User: What chemical problem does this site pose for an antibody?

Advisor: The target, a DUF7668 domain-containing protein from the Microgenomates group, mixes acidic side chains with exposed hydrophobic ones. A binder has to cover the greasy patches while giving polar partners to any charges it buries.

User: Here are the sequences, each chain numbered sequentially.

Target: MDNQTFEQIKKATREVEIALVNGDYISVDSSARKSRLTGEEIKNAIDKYGGKLSLSPESTYNNIYTIEIENSNPKAWAVDLDLWTNGKLSDLTAQLTVVAEERGFIGLIDDIHVL

Starting Fv, VH and VL: VH: QVQLVQSGAEVKKPGSSVKVSCKASGGTFSKLTIGWVRQAPGQGLEWVGSVVVKYDLTNYARKFQGRVTITADKSSNIAYMELTSLRFEDTAVYYCARLLRGKPENGVRRNSFYLDVWGQGTTVTVSS VL: QSALTQPPSASGSPGQSVTISCTGTYNDPGLFKYVSWYQQHAGKVPKLMIFETNKRPSGVPDRFSGSKSGNTASLTVSGLQAEDEADYYCSSYARDHREIVFGGGTKLTVL

The predicted pose of the binder on its target:
């Protein structure tokens, strides 16, 4: 994967993280973006876990787990976004599909889970 | 050092249910993830599912979804696996085991999962 | 298919080295990134021999080693001893289904 593509994947992933940290569940609502979770489902999963989401350190983005989804059109990647609470790595992971749309890459939340 | 001790052998009829227990000692039960693996006679190992005790969160292998329930009782330090609508092919030894995940690296979790401590197994025989 | 494939059998004489293979498919993103190996003597419980592809738990002899190249992982048993006769299972994690997958097992015979 070339550096330009990886930077776009990181950017799309970072936008999802920022929205979650800010409690902006409307902007990440999956029904409008063809992901699996509604904004309400996302909110409930985070609230059930507890704690306050905080931004991950920027250095973690150089190590985010990404795998190209074979035969995807448009091109897409599976991405694990490990969430942080109260400035520490939490047990929560958001599983994303990042899609190369015409106007830029977008991140869709497929699931939020512990372990 | 964690130890896992399972309930005794069971003989069941087709269509019935079985509930196998797994008692943990030597550690903090609420910090455990308990996985379940089965092995039919002469066959290999097969993943059934797990429970993260702290959160009471379960994950079931697709093959068992809808027939298995895995629970944990923090007051007794016992995890349970219940399998319903038993069939002849459910005859197997059922193991509980401690499921560990590889430590995070550079703030990123790793999908390295392994079973380091095993119960002695519980033989379940489904026979008419 | 999200299967892990092992040969059904392997054999060697005492003192020799034997390698058991485990080949994964890439139908599931992340399958086969980390591989574990379990030893099971007849009638006994499985024992973890290798985790995270090449690491040994405390108490496992260093004659057991693990490696991976591409989609094939290998367990190598050097200095083969009679007590190494057992079934060996590889295992990995299927990320998309959040389940552990085991290979079909390899029966190692010491001649």
């Amino acid at each position: 994967m070339d550096n330009q593509t990886f930077e776009q994947i990181k950017k799309a992933t970072r936008e999802v993280e920022i929205a979650l940290v800010n409690g902006d569940y409307i902007s990440v609502d999956s029904s409008a973006r063809k992901s699996r979770l509604t904004g309400e489902e996302i909110k409930n999963a985070i609230d059930k876990y507890g704690g306050k989401l905080s931004l991950s350190p920027e250095s973690t983005y150089n190590n985010i787990y990404t795998i190209e989804i074979e035969n995807s059109n448009p091109k897409a990647w599976a991405v694990d976004l490990d969430l942080w609470t109260n400035g520490k790595l939490s047990d929560l992971t958001a599983q994303l599909t990042v899609v190369a749309e015409e106007r830029g890459f977008i991140g869709l939340i497929d699931d939020i889970h512990v372990l | 050092q964690v130890q896992l001790v399972q309930s005794g052998a069971e003989v069941k009829k087709p269509g019935s249910s079985v509930k196998v227990s797994c008692k943990a000692s030597g550690g903090t039960f609420s910090k455990l993830t308990i996985g379940w693996v089965r092995q039919a006679p002469g066959q290999g190992l097969e993943w059934v599912g797990s429970v993260v005790v702290k959160y009471d969160l379960t994950n079931y292998a697709r093959k068992f979804q809808g027939r298995v329930t895995i629970t944990a009782d923090k007051s007794s330090n016992i995890a349970y696996m219940e399998l319903t609508s038993l069939r002849f092919e459910d005859t197997a030894v059922y193991y509980c085991a401690r499921l560990l995940r590889g430590k995070p690296e550079n703030g990123v979790r790793r999908n390295s999962f392994y079973l380091d401590v095993w119960g002695q197994g519980t033989t379940v025989t489904v026979s008419s | 298919q999200s299967a892990l494939t092992q040969p059904p059998s392997a054999s060697g004489s005492p003192g020799q080295s034997v390698t058991i293979s485990c080949t994964g498919t890439y139908n599931d993103p992340g399958l086969f990134k980390y591989v574990s190996w379990y030893q099971q003597h007849a009638g006994k419980v499985p024992k973890l021999m290798i985790f995270e592809t090449n690491k040994r738990p405390s108490g496992v002899p260093d004659r057991f080693s693990g490696s991976k190249s591409g989609n094939t992982a290998s367990l190598t048993v050097s200095g083969l001893q009679a007590e190494d006769e057992a079934d060996y299972y590889c295992s990995s994690y299927a990320r998309d289904h959040r389940e552990i997958v085991f290979g079909g097992g390899t029966k190692l015979t010491v001649l």

Advisor: All structures and binding effects here are predictions from computer models, not measurements.

User: The first candidate swaps VH proline 104 to tyrosine. Pro104, in CDR-H3, rests against target Leu89. What happens to complex formation?

Advisor: It is predicted to be strongly disfavoured, so the parent sequence stays. No reliable binding arrangement emerges. Proline's compact ring may both fit against Leu89 and restrain the loop, which a bulky tyrosine would struggle to copy.

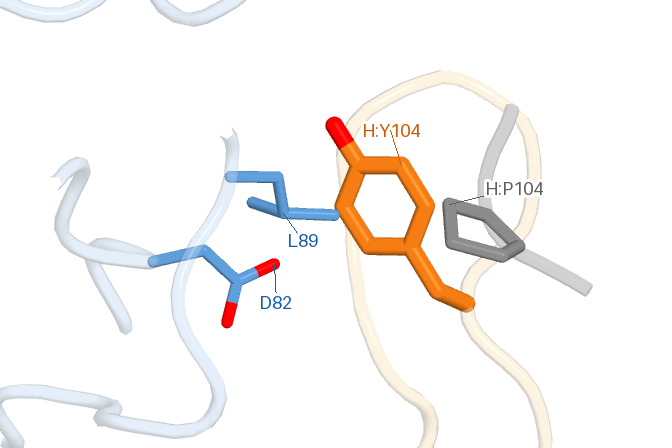
VH proline 104 to tyrosine near target Asp82 and Leu89, with the old side chain gray, the new one orange and target residues blue. In every panel, a dashed line is a polar contact in that particular model; the text counts only contacts that most of the models share.

User: VH Tyr55, in CDR-H2, lies against target Tyr49, Asp91 and Val114 and hydrogen-bonds to Asp91. Does tyrosine 55 to phenylalanine give a stronger binder?

Advisor: No, it is predicted to be weaker, and is dropped. Phe55 retains only the Tyr49 contact, and VL Arg95 sits less snugly against target Asp80. The missing hydroxyl probably matters, since a bare ring offers Asp91 no polar partner.

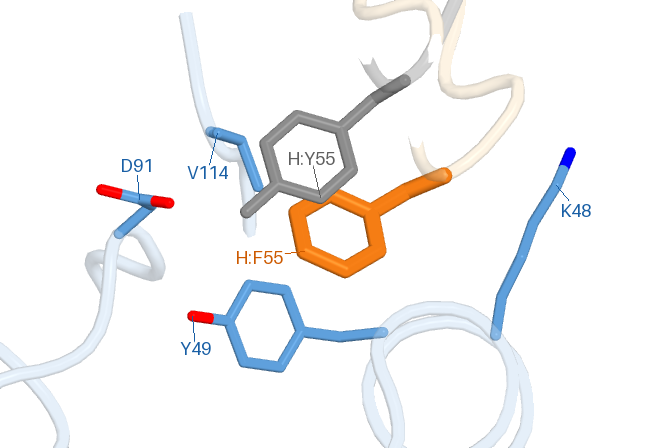
VH tyrosine 55 to phenylalanine, with target Tyr49, Asp91 and Val114.

User: VH Arg109, in CDR-H3, touches target Asp82 and Leu89, bonds to Asp82 through its own backbone and to the backbone of Ser90, and forms a salt bridge with Asp91. Would arginine 109 to histidine lose grip?

Advisor: No, its predicted grip tightens, and this becomes the parent sequence. His109 gives up the salt bridge but keeps the rest. New hydrogen bonds link VH Tyr55 to target Tyr49, the VH Asn106 backbone to target Asn63, and the VL Arg95 backbone to target Gln95. The shorter side chain may let the surrounding loops settle better.

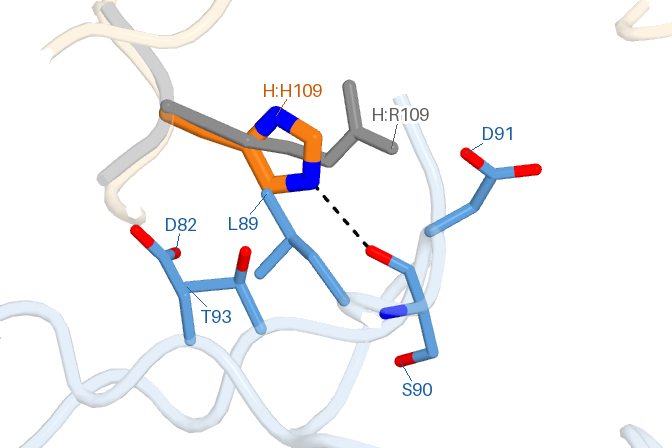
VH arginine 109 to histidine, with target Asp82, Leu89, Ser90 and Asp91.

User: Now two VL swaps: tyrosine 26 to isoleucine and arginine 95 to lysine. Tyr26 has no consistent target contact. Arg95, in CDR-L3, touches target Tyr65, forms a salt bridge with Asp80, and hydrogen-bonds to Gln95 and the Val79 backbone. How does complex formation respond?

Advisor: It is predicted to be heavily disfavoured, and neither swap is kept. The model cannot place the antibody with confidence. Lysine may not reproduce arginine's bonding, or Tyr26 may support CDR-L1; this candidate cannot separate them.

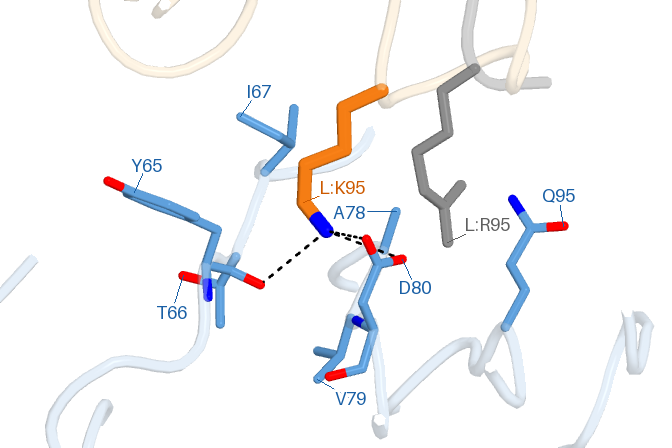
VL arginine 95 to lysine, with target Tyr65, Val79, Asp80 and Gln95.

User: In VH, take proline 104 to glutamate with glycine 107 to lysine. Pro104 meets target Leu89, while Gly107 grazes Thr60, Trp84 and Leu89. Is that a stronger binder?

Advisor: No, it is predicted to be much weaker, with no dependable docking, so both are discarded. Charges beside a largely hydrophobic patch, or a distorted loop, could be responsible, but neither swap can be singled out.

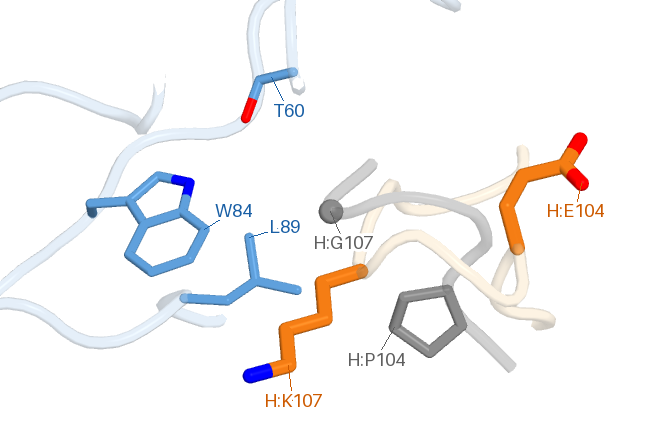
VH proline 104 to glutamate and glycine 107 to lysine, with target Thr60, Trp84 and Leu89.

User: Would VH glycine 107 to methionine, alone at that lightly touching position, lose grip?

Advisor: Yes, its predicted grip loosens sharply, and Gly107 stays. The complex has no trustworthy geometry. Methionine is uncharged, so the trouble is probably lack of room, or a backbone turn that only glycine adopts easily.

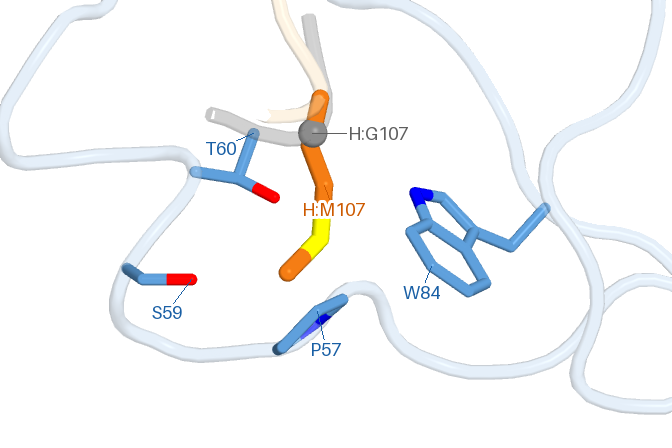
VH glycine 107 to methionine, with target Pro57, Ser59, Thr60 and Trp84.

User: VH Tyr55 now hydrogen-bonds to target Tyr49 and leans on it and Val114. What does tyrosine 55 to serine do to complex formation?

Advisor: It is predicted to be about unaffected, so the parent sequence stands. Ser55 still touches Tyr49, and new contacts from VH Leu57 to target Tyr49 and VL Arg98 to target Asp111 may compensate for the ring. Serine also keeps a hydroxyl, unlike phenylalanine, though it shows no hydrogen bond to the target.

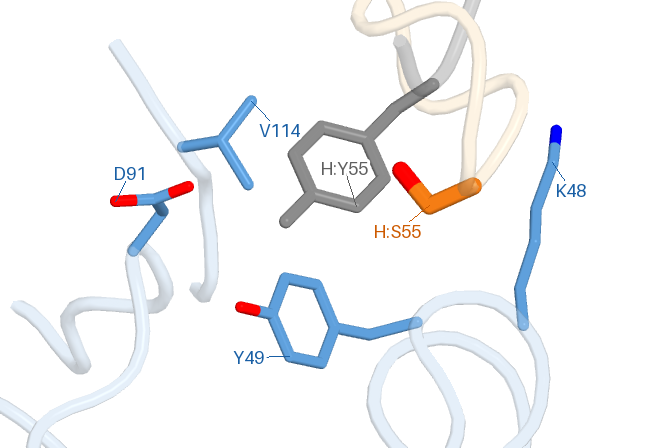
VH tyrosine 55 to serine, with target Tyr49, Asp91 and Val114.

User: Is VL arginine 95 to lysine by itself a stronger binder? Arg95 engages target Tyr65, Val79, Asp80 and Gln95.

Advisor: No, the prediction is weaker, so arginine remains. Lys95 keeps the Asp80 salt bridge but shifts toward target Tyr65, Ile67 and Ala78, leaving Val79 and Gln95. Despite some gains nearby, the VH Tyr55 and Asn106 hydrogen bonds disappear. Charge alone seems insufficient: arginine's flat tip can bond in several directions. The milder loss suggests that VL Ile26 contributes to the paired candidate's larger one.

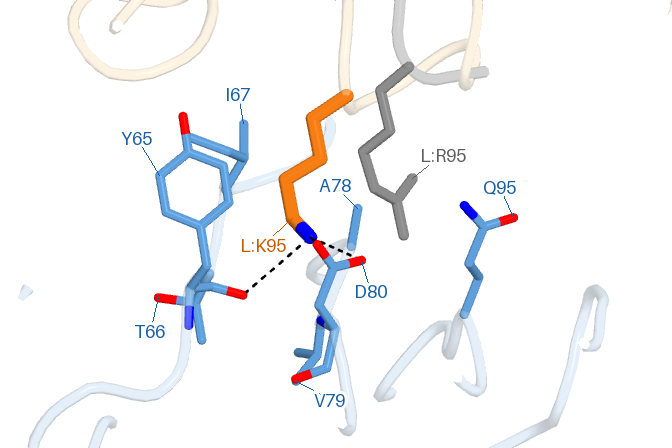
VL arginine 95 to lysine, with target Tyr65, Ile67, Ala78 and Asp80.

User: Would VH tyrosine 55 to aspartate, at the position facing target Tyr49 and Val114, lose grip?

Advisor: Yes, the modelled grip loosens greatly, and the swap is rejected. No credible complex forms in the model. Since small, neutral serine is tolerated, repulsion from nearby target Asp91 is a likelier cause than size.

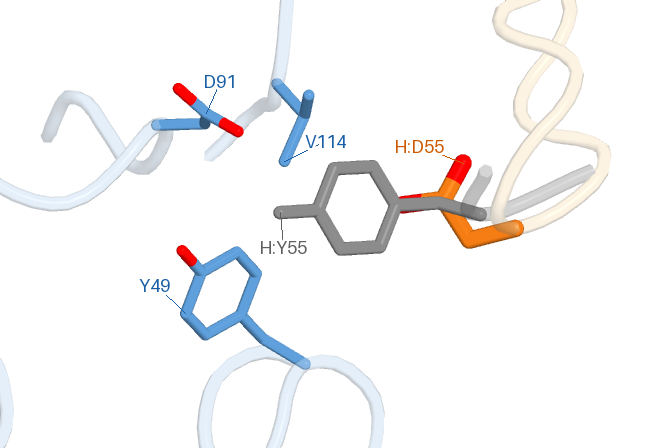
VH tyrosine 55 to aspartate, laid onto the parent's pose, with target Tyr49, Asp91 and Val114.

User: VL Lys33, in CDR-L1, only brushes target Tyr65. How does lysine 33 to arginine affect complex formation?

Advisor: It is predicted to be favoured, and Arg33 joins the parent sequence. It makes fuller contact with Tyr65, plausibly because its broad, flat cation suits an aromatic ring.

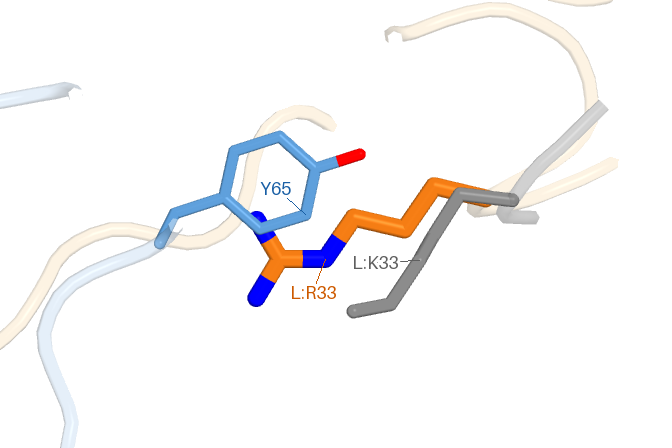
VL lysine 33 to arginine, with target Tyr65.

User: Next are VH tyrosine 114 to isoleucine and VL tyrosine 34 to phenylalanine. Neither tyrosine touches the target consistently. Is this a stronger binder?

Advisor: Yes, it is predicted to be stronger, and both are carried forward. Neither new residue makes steady contact either. However, VH Tyr55 regains its hydrogen bond to target Asp91 and VH Arg101 forms a salt bridge with target Asp82, while VH Asn111 loses its bond to target Asp80. The effect is presumably indirect, through loop positioning, and cannot be assigned to either swap.

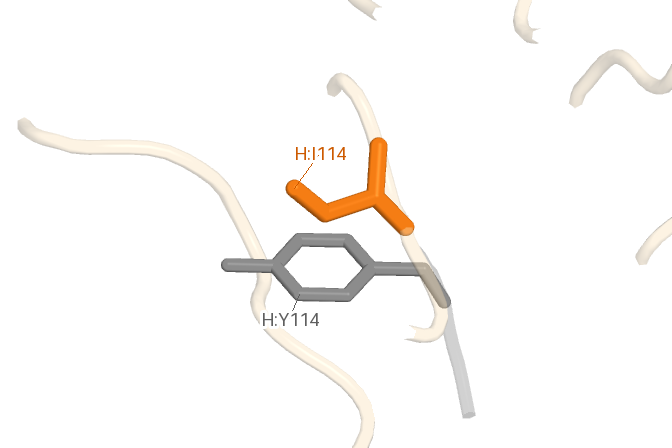
VH tyrosine 114 to isoleucine, with no target residue close enough to draw.

User: VL Pro29, in CDR-L1, sits against target Ala78, and its backbone hydrogen-bonds to target Tyr65. Would proline 29 to tyrosine lose grip?

Advisor: Yes, its grip is expected to loosen, so proline stays. Tyr29 reaches target Ile67, Ile69 and Ala78, but the backbone bond goes, as do the VH Tyr55 link to Asp91 and the VH Arg101 salt bridge. The extra hydrophobic contact apparently cannot repay a shift in how the antibody sits.

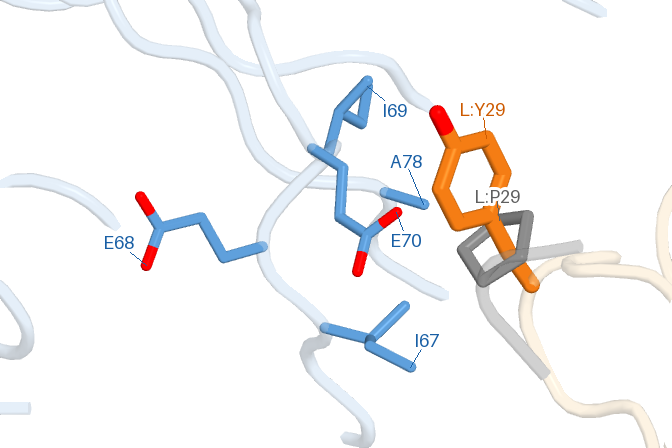
VL proline 29 to tyrosine, with target Ile67, Ile69 and Ala78.

User: VL Arg95 currently holds target Asp80, Gln95 and the Val79 backbone. What does arginine 95 to glutamate do to complex formation?

Advisor: It is predicted to be severely disfavoured, leaving the parent sequence unchanged. No convincing bound position is found. Glutamate would face Asp80 with a like charge, probably explaining why it fares worse than lysine alone.

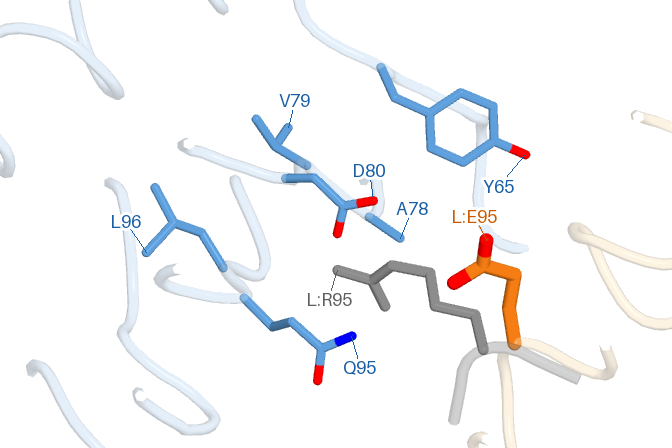
VL arginine 95 to glutamate, laid onto the parent's pose, with target Val79, Asp80 and Gln95.

User: Does VL proline 29 to valine, at the position meeting target Tyr65 and Ala78, make a stronger binder?

Advisor: No, it is predicted to be far weaker, and is not kept. Val29 merely skims target Ile67, and VH Tyr55 and Arg101 lose hydrogen bonds to target Asp91. Both replacements suggest that proline sets the loop's shape, with valine lacking tyrosine's compensating contacts.

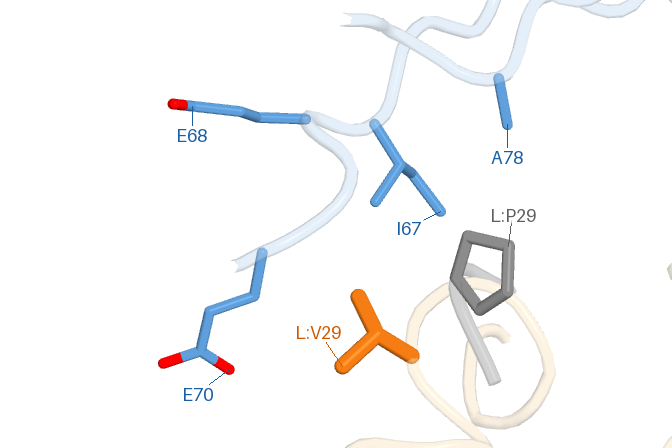
VL proline 29 to valine, with target Ile67 and Ala78.

User: Which design comes out best overall?

Advisor: The one carrying VH His109 and Ile114 with VL Arg33 and Phe34. It is predicted to bind far better than the start, with a confidently modelled interface.

Final Fv: VH: QVQLVQSGAEVKKPGSSVKVSCKASGGTFSKLTIGWVRQAPGQGLEWVGSVVVKYDLTNYARKFQGRVTITADKSSNIAYMELTSLRFEDTAVYYCARLLRGKPENGVHRNSFILDVWGQGTTVTVSS VL: QSALTQPPSASGSPGQSVTISCTGTYNDPGLFRFVSWYQQHAGKVPKLMIFETNKRPSGVPDRFSGSKSGNTASLTVSGLQAEDEADYYCSSYARDHREIVFGGGTKLTVL

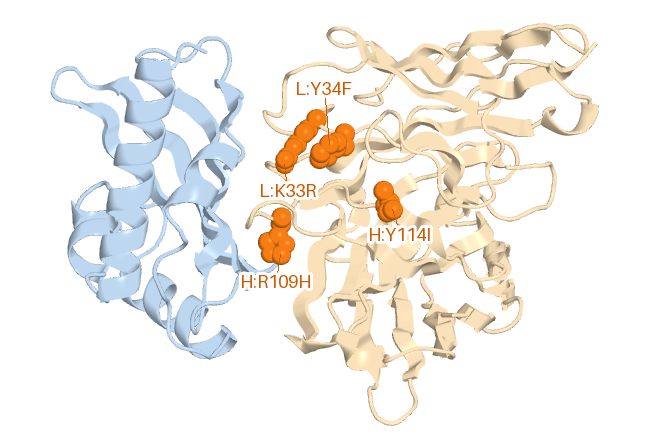
The final complex, with the target pale blue, the binder pale orange and side chains differing from the start as orange spheres.

User: So what does this target want from a binder?

Advisor: The predictions favour arginines facing its acids: VL Arg95 at Asp80 and, though their positions are never varied here, VH Arg101 at Asp82 and VL Arg98 at Asp111. They also favour VL Arg33 against target Tyr65, and histidine over arginine at VH 109, beside target Asp82 and Leu89. VH 55 suits a neutral, hydroxyl-bearing residue near target Tyr49 and Asp91, while VH Leu57 and Phe113 cover target Val114 and Leu115.

The models also prefer keeping VH Pro104, VH Gly107 and VL Pro29, which probably shape the loops. Avoid bulk at VH 104 and 107, replacing VL Pro29 merely for hydrophobic contact, and acidic side chains at VH 55 or VL 95, where they face the target's aspartates.